User: The target is the cytochrome b5 heme-binding domain of human neuferricin: FRLFIPEELSRYRGGPGDPGLYLALLGRVYDVSSGRRHYEPGSHYSGFAGRDASRAFVTGDCSEAGLVDDVSDLSAAEMLTLHNWLSFYEKNYVCVGRVT
The starting antibody Fv is: VH: QVQLQQSGPRLVRPSQTLSLTCAISGDSVSSDNSAWSWIRQSPSRGLEWLGRTYYNSRWINYYAVSVKSRITVNPDTSRNQFTLQLNSVTPEDTALYYCAREKYDGPFPFYLDYWGQGTLVTVSS VL: QSALTQPASVSGSPGQSITISCTGTSSGKISRNAVSWYQQHPDKAPKVLLYDLNERPSGVSSRFSGSKSGNTASLTISGLQAEDQADYHCSSITSLMKRVFGGGTKLTVL

This is the structural model for those sequences.
Amino acid sequence: FRLFIPEELSRYRGGPGDPGLYLALLGRVYDVSSGRRHYEPGSHYSGFAGRDASRAFVTGDCSEAGLVDDVSDLSAAEMLTLHNWLSFYEKNYVCVGRVT
Amino acid sequence: QVQLQQSGPRLVRPSQTLSLTCAISGDSVSSDNSAWSWIRQSPSRGLEWLGRTYYNSRWINYYAVSVKSRITVNPDTSRNQFTLQLNSVTPEDTALYYCAREKYDGPFPFYLDYWGQGTLVTVSS
Amino acid sequence: QSALTQPASVSGSPGQSITISCTGTSSGKISRNAVSWYQQHPDKAPKVLLYDLNERPSGVSSRFSGSKSGNTASLTISGLQAEDQADYHCSSITSLMKRVFGGGTKLTVL
Repeated sequence: FRLFIPEELSRYRGGPGDPGLYLALLGRVYDVSSGRRHYEPGSHYSGFAGRDASRAFVTGDCSEAGLVDDVSDLSAAEMLTLHNWLSFYEKNYVCVGRVT
Repeated sequence: QVQLQQSGPRLVRPSQTLSLTCAISGDSVSSDNSAWSWIRQSPSRGLEWLGRTYYNSRWINYYAVSVKSRITVNPDTSRNQFTLQLNSVTPEDTALYYCAREKYDGPFPFYLDYWGQGTLVTVSS
Repeated sequence: QSALTQPASVSGSPGQSITISCTGTSSGKISRNAVSWYQQHPDKAPKVLLYDLNERPSGVSSRFSGSKSGNTASLTISGLQAEDQADYHCSSITSLMKRVFGGGTKLTVL
């Protein structure tokens, strides 16, 4: 279990020479190597790798502007959707840390 | 190859419950990467998504606002199928009903990659 | 009213390119990557053409492409062929994870 600063987390994009393939959701960091086909470089969800893009799990905006962690304006129902996603990642992937 | 086979009545009386079944082959109703949806189509409303169920640590349901008070989508893992129940139907519920798989190909969003053959349901006295 | 607005019909001649629009309404906005497009021939179930705006499932021709500008997504069909005559539906997912469809567009190949 580790604490990641965003810059360090950004190294975990699953590319050549990268230390791994991680993403963060609501500040929790998951090893998504078993789902590599979704998150590796060149895949359509590669933008989630190496960052906390919690907002995009609700909005579906996978541009650089949308791949951000700001959820401060989301409704209670939207936050419930994020927690349903968090449960999915807890079931399917190993939590390896948190973003600080 | 995934196939979705629909069954259920074609005629339902007003105020009764419409019940349709979608049997799945080539995938599991509890699959981690699949959600299971009902859609209907009518000349006046076009395609209308009604709701979905999927498994993520528990069964999670989403329903369209227009039918939220009357709809239930139930998975059946033992028969590998899912059902639509729509209570208190009226002639406005007359439509061609489809089941479909919402493929989960990453965190978000989903798309509908396999559709059942369609069941025309008429609500009439 | 649909959360997504499409033109009721469009037409084109074989070999031409055509574009079908899908615009979010006051009841729904189009997210950048949530749009999918479906082709429906008469008496058939819809078939997915594009997802996540411009991704193609295996077996879908590269003549079909998608784009987005502001709150409008577009489906472009290049090299129009007679078999492209069909209904076309756009779909998006709201921030509450509910799916919506446009009203559909009838494409006529002249």
What is the site like?

Advisor: It is largely helical, with aromatic residues such as Tyr45, Phe57, Trp85 and Phe88 among polar ones such as His38, Asn84 and Lys91. Numbering is sequential along each chain. All structures and binding changes here are computed predictions, not measurements.

User: What does heavy-chain Pro107 to Leu do?

Advisor: It is predicted to weaken binding. Leucine frees the CDR-H3 backbone from proline's constraint, but neither version has a reliable pose, so contacts cannot explain the loss.

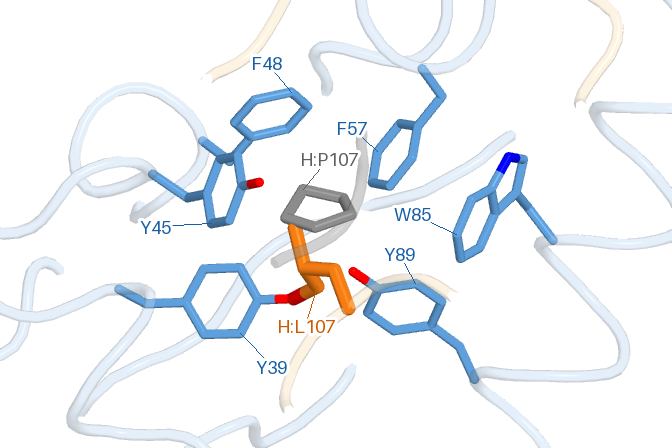
Heavy-chain Pro107 (gray) to Leu (orange), with target residues including Phe57 and Trp85 in blue. Each close-up shows one of several predicted models, with close polar atoms joined by dashes; a bond that most other predictions lack is treated as absent in the text.

User: And heavy-chain Tyr104 to Met, with light-chain Asp52 to Leu and Met97 to Ser?

Advisor: Predicted binding stays about the same. CDR-H3 loses a ring, CDR-L2 a charge and CDR-L3 a hydrophobic side chain, with no clear pose emerging. The parent sequence, meaning the best so far, changes only when a round improves on it.

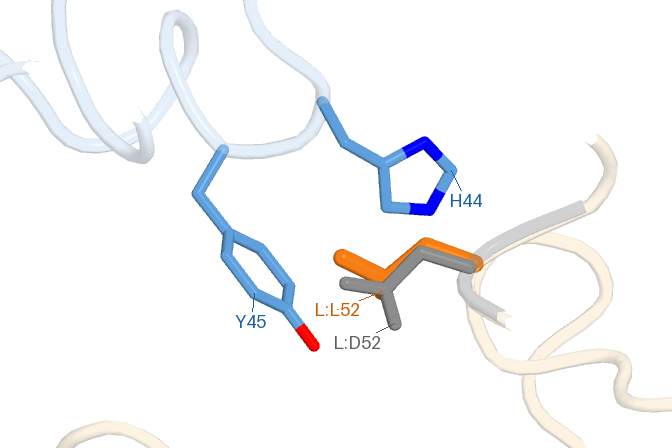
Light-chain Asp52 to Leu, overlaid on the new pose by target His44 and Tyr45.

User: What about heavy-chain Pro107 to Phe?

Advisor: This is predicted to impair binding. Placement remains uncertain, though the leucine and phenylalanine results together suggest the loop prefers proline's compact rigidity.

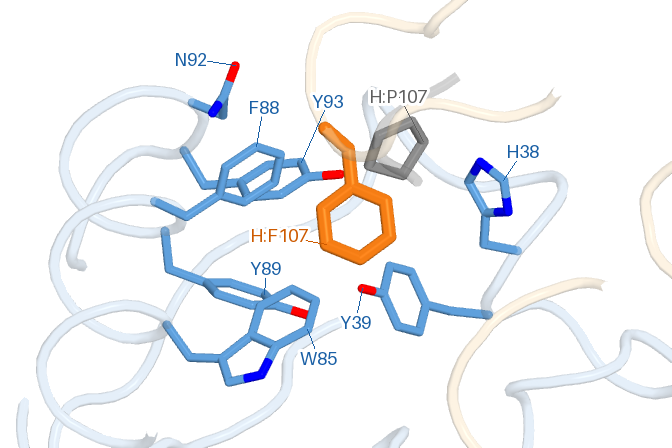
Heavy-chain Pro107 to Phe, overlaid on the new pose by target Trp85 and Phe88.

User: Heavy-chain Asp105 to Leu and Pro107 to Val, plus light-chain Met97 to Leu?

Advisor: Together they are predicted to destabilize the complex. Losing proline may matter again, but with combined mutations and no dependable pose, the cause is open.

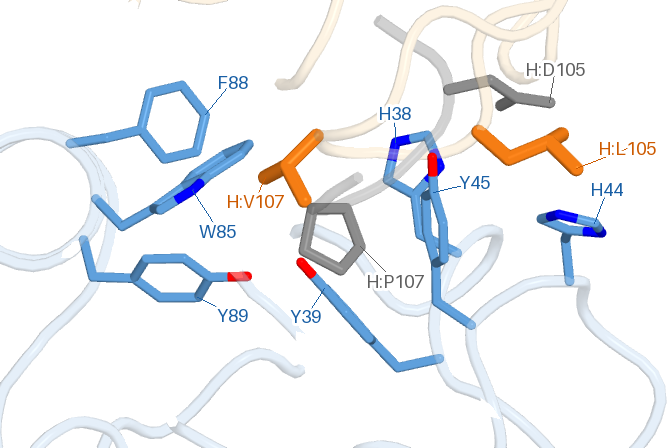
Heavy-chain Pro107 to Val and Asp105 to Leu, with target His38 and Trp85.

User: Heavy-chain Asp105 to Glu?

Advisor: Little change in binding is predicted. The CDR-H3 side chain lengthens and keeps its charge, and the pose stays unresolved.

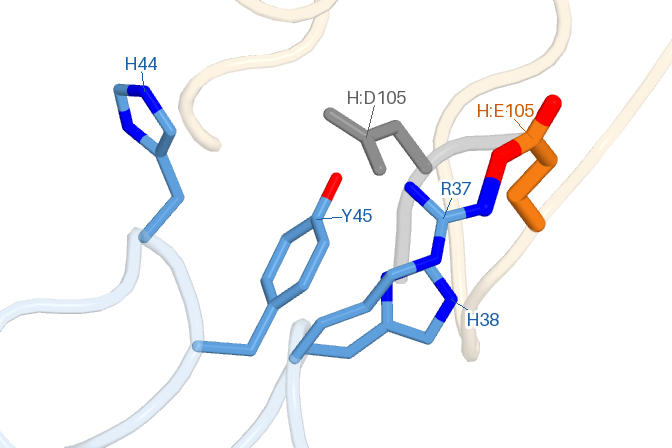
Heavy-chain Asp105 to Glu, with target Arg37 and His38.

User: How does light-chain Ser31 to Gln fare?

Advisor: It is predicted to weaken binding, with some doubt. CDR-L1 gains a longer polar group, but there are no trustworthy contacts to interpret.

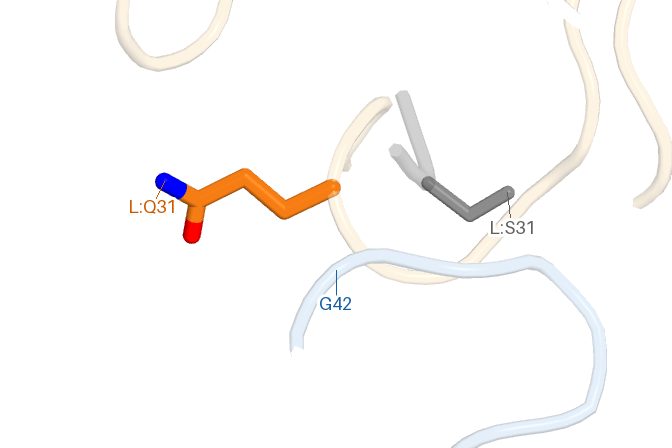
Light-chain Ser31 to Gln, overlaid on the new pose by target Gly42.

User: Heavy-chain Asp105 to Leu, with light-chain Asn33 to Leu and Met97 to Ile?

Advisor: Modelled binding is essentially unchanged. Making CDR-H3 and CDR-L1 more hydrophobic this way does not settle the pose.

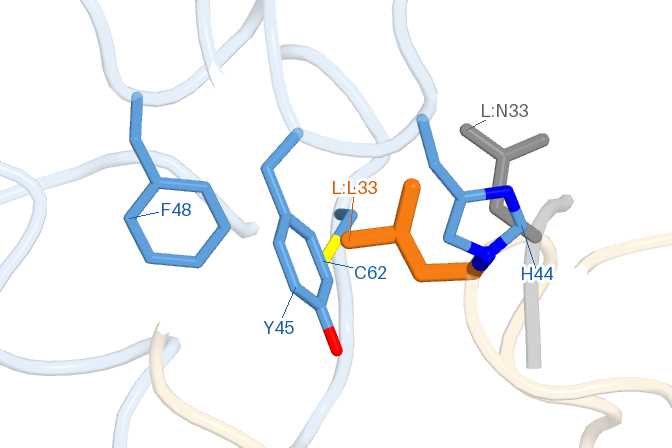
Light-chain Asn33 to Leu, overlaid on the new pose by target His44 and Tyr45.

User: Light-chain Asn33 to Phe alone?

Advisor: Binding is expected to stay level. An aromatic ring replaces the CDR-L1 amide, and docking remains uncertain.

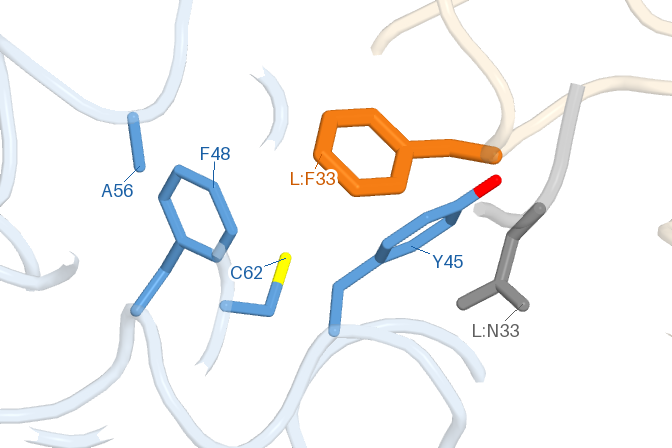
Light-chain Asn33 to Phe, overlaid on the new pose by target Tyr45 and Phe48.

User: Light-chain Ala34 to Gln?

Advisor: The prediction is that it probably impairs binding. This CDR-L1 position may have little room, though no reliable pose confirms that. The starting antibody remains the parent sequence.

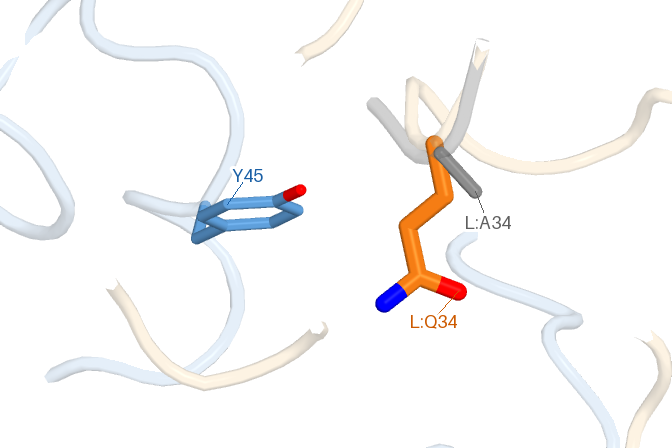
Light-chain Ala34 to Gln, overlaid on the new pose by target Tyr45.

User: Heavy-chain Asp32 to Phe and Pro109 to Leu, with light-chain Ser95 to Gly?

Advisor: This round is predicted to strengthen binding greatly, and it becomes the parent sequence. A well-defined pose now appears. Heavy-chain Phe32, in CDR-H1, lies against target Phe88, Lys91 and Asn92, while Leu109, in CDR-H3, rests on target His38 and Tyr45. Light-chain Gly95, in CDR-L3, only grazes target Val58. Leucine plausibly suits those rings, and glycine may let its loop adjust, but this round cannot divide the credit.

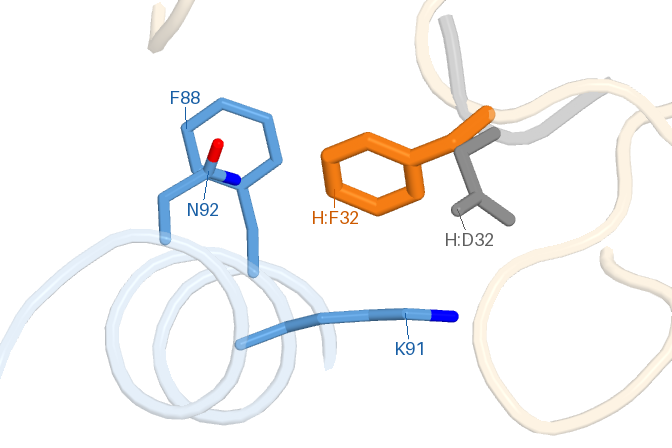
Heavy-chain Asp32 to Phe, overlaid on the new pose by target Phe88, Lys91 and Asn92.

User: Heavy-chain Ile60 to Thr, Asp105 to Thr and Phe108 to Asn?

Advisor: They are predicted to destabilize the complex severely and are dropped. In the parent sequence, heavy-chain Ile60 meets target Asn84, Asp105 forms a salt bridge with target Arg37 and a hydrogen bond with His38, and Phe108 covers target Tyr45, Phe57 and Gly60. Afterward no dependable pose remains. Lost packing, lost charge pairing or both could be responsible.

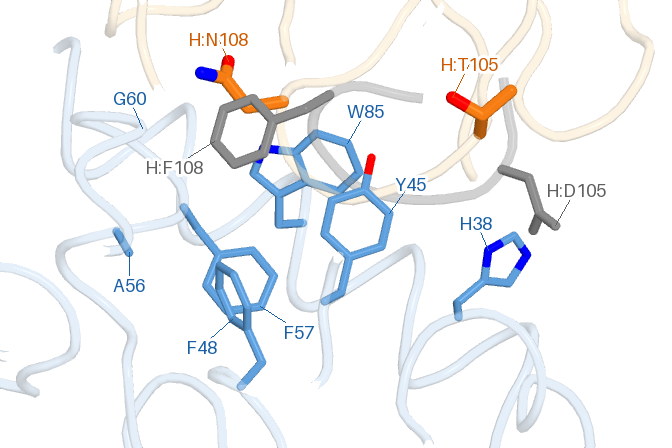
Heavy-chain Phe108 to Asn and Asp105 to Thr, with target His38, Tyr45 and Phe57.

User: What if heavy-chain Phe32 goes back to Asp?

Advisor: That is predicted to improve binding slightly, and it is kept. The ring's packing gives way to a salt bridge with target Lys91, suggesting that a complementary charge serves at least as well here. Heavy-chain Phe108 also gains target Tyr39, while Leu109 loses target Tyr45. The earlier large gain therefore traces to heavy-chain Leu109, light-chain Gly95 or both.

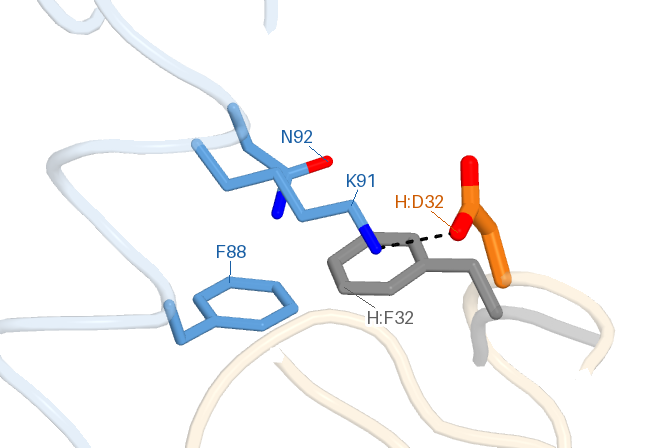
Heavy-chain Phe32 to Asp, with target Phe88, Lys91 and Asn92.

User: Light-chain Asn33 to Met?

Advisor: It is predicted to stabilize the complex a little and carries forward. Asparagine hydrogen-bonds to target His44, whereas methionine only brushes His44, Tyr45 and Gly60, so the benefit may be indirect. Heavy-chain Phe108 shifts from target Tyr39 and Phe48 to Gly60, and heavy-chain Leu109 regains target Tyr45. Light-chain Lys68 reaches target His44, although light-chain Ser31 loses its hydrogen bond to target Gly60.

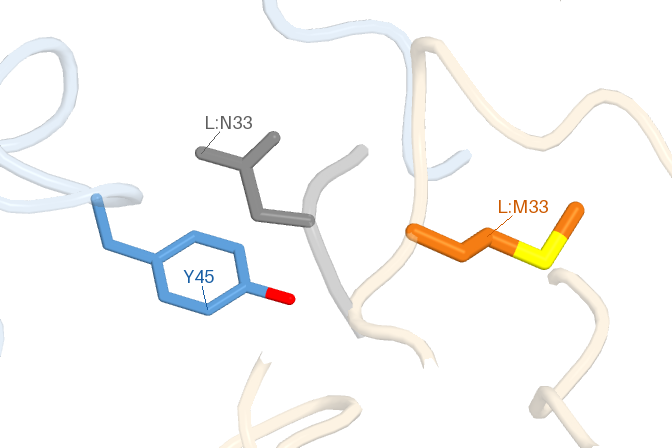
Light-chain Asn33 to Met, overlaid on the new pose by target Tyr45.

User: Light-chain Asp52 to Leu, by itself?

Advisor: Predicted binding hardly moves, so aspartate stays. Where aspartate skims target His38, leucine sits against His44 and Tyr45 and hydrogen-bonds to His44 through its backbone. Losses elsewhere may offset this, including heavy-chain Tyr104's contact with target Trp85.

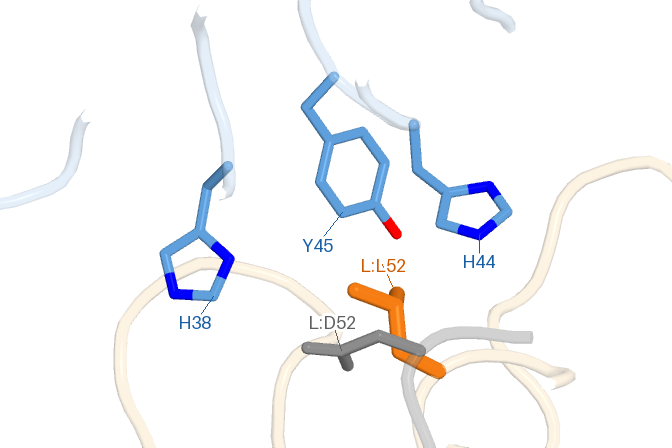
Light-chain Asp52 to Leu, with target His38, His44 and Tyr45.

User: Light-chain Asn54 to Asp?

Advisor: No real change in binding is predicted, and it is not kept. This CDR-L2 position goes from no consistent contact to a glancing one with target His44, while light-chain Lys68 loses that histidine.

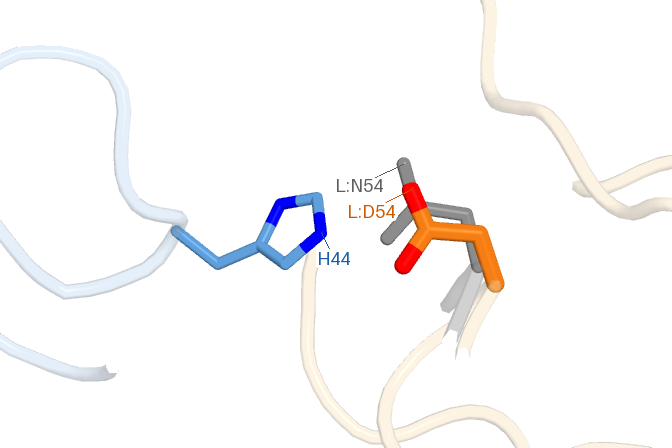
Light-chain Asn54 to Asp, with target His44.

User: Heavy-chain Asn56 to Val?

Advisor: This mutation is predicted to strengthen binding and joins the parent sequence. The CDR-H2 asparagine touches target Phe88 and hydrogen-bonds to the Asn84 backbone. Valine instead nestles against target Ser87, Phe88 and Lys91, and heavy-chain Arg58 gains a hydrogen bond to target Ser87. The broader packing and new bond appear to outweigh the lost one.

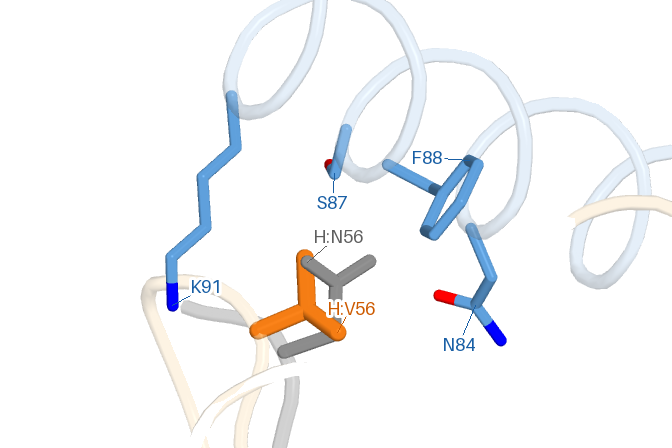
Heavy-chain Asn56 to Val, with target Asn84, Ser87, Phe88 and Lys91.

User: Heavy-chain Val56 to Gly, with light-chain Arg32 to Phe and Met97 to Asn?

Advisor: Computed binding is about the same, so the parent sequence stands. Glycine trades valine's packing for a backbone hydrogen bond to target Lys91. Light-chain position 32 loses target Gly60 and Asp61, and position 97 loosens against target Trp85. New contacts, such as a hydrogen bond from light-chain Ser31 to target Tyr45, may compensate.

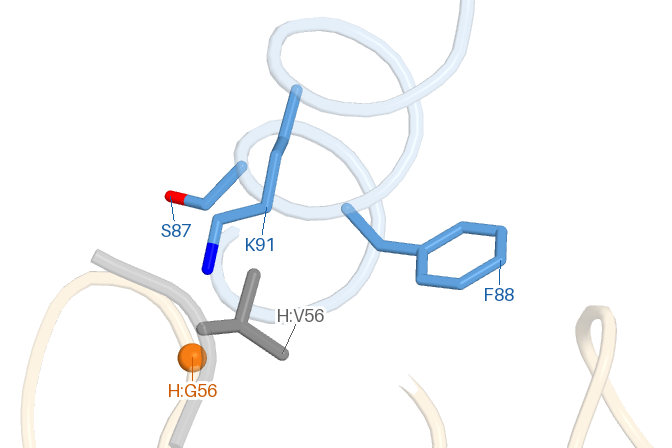
Heavy-chain Val56 to Gly, with target Ser87, Phe88 and Lys91.

User: Heavy-chain Val56 to Asn and Leu109 to Ala, with light-chain Gly95 to Ser?

Advisor: These are predicted to impair binding sharply and are discarded. Heavy-chain Asn56 recovers its bond to target Asn84 but gives up valine's packing. Heavy-chain Ala109 scarcely reaches target Tyr45, where leucine spans His38 and Tyr45, and heavy-chain Pro107 loses target Trp85. Light-chain Ser95 presses on target Thr59, replacing glycine's faint contacts. This fits the earlier evidence for the leucine and glycine pair without separating the mutations.

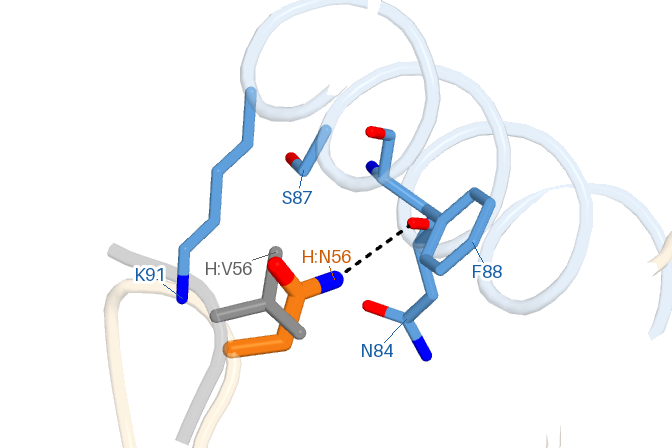
Heavy-chain Val56 to Asn, with target Asn84, Ser87, Phe88 and Lys91.

User: Which design comes out best overall?

Advisor: The one with heavy-chain Asn56 to Val and Pro109 to Leu, plus light-chain Asn33 to Met and Ser95 to Gly. Together these are predicted to strengthen binding greatly over the start, with a confidently modelled interface.

Its sequence is: VH: QVQLQQSGPRLVRPSQTLSLTCAISGDSVSSDNSAWSWIRQSPSRGLEWLGRTYYVSRWINYYAVSVKSRITVNPDTSRNQFTLQLNSVTPEDTALYYCAREKYDGPFLFYLDYWGQGTLVTVSS VL: QSALTQPASVSGSPGQSITISCTGTSSGKISRMAVSWYQQHPDKAPKVLLYDLNERPSGVSSRFSGSKSGNTASLTISGLQAEDQADYHCSSITGLMKRVFGGGTKLTVL

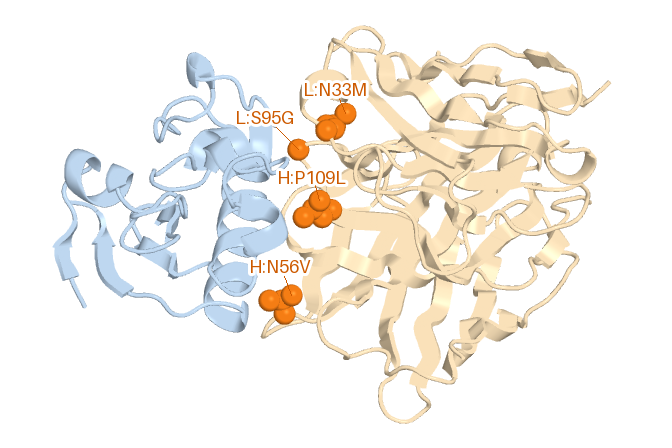
The final complex, with the target pale blue, the antibody pale orange and side chains that differ from the start as orange spheres.

User: So what does this target want from a binder?

Advisor: The predictions favor a largely hydrophobic CDR-H3 against the target's aromatic surface. In the heavy chain, that means Pro107 on target Phe57, Trp85 and Tyr89, Phe108 on target Phe57 and Gly60, and Leu109 on target His38 and Tyr45, supported by heavy-chain Tyr104 and Phe110. They favor that leucine together with a tiny glycine at light-chain 95.

Around this core, they favor compact heavy-chain Val56 against target Phe88 and, slightly, light-chain Met33 and an acidic heavy-chain Asp32 facing target Lys91. Heavy-chain Asp105 hydrogen-bonds to target His38, and heavy-chain Arg58 and Tyr62 to target Asn84 and its helix neighbors.

They argue against larger side chains at heavy-chain 107, and against the combinations that make heavy-chain 108 polar or shrink heavy-chain 109. Extra contact around target His44 from CDR-L2 brings no predicted gain.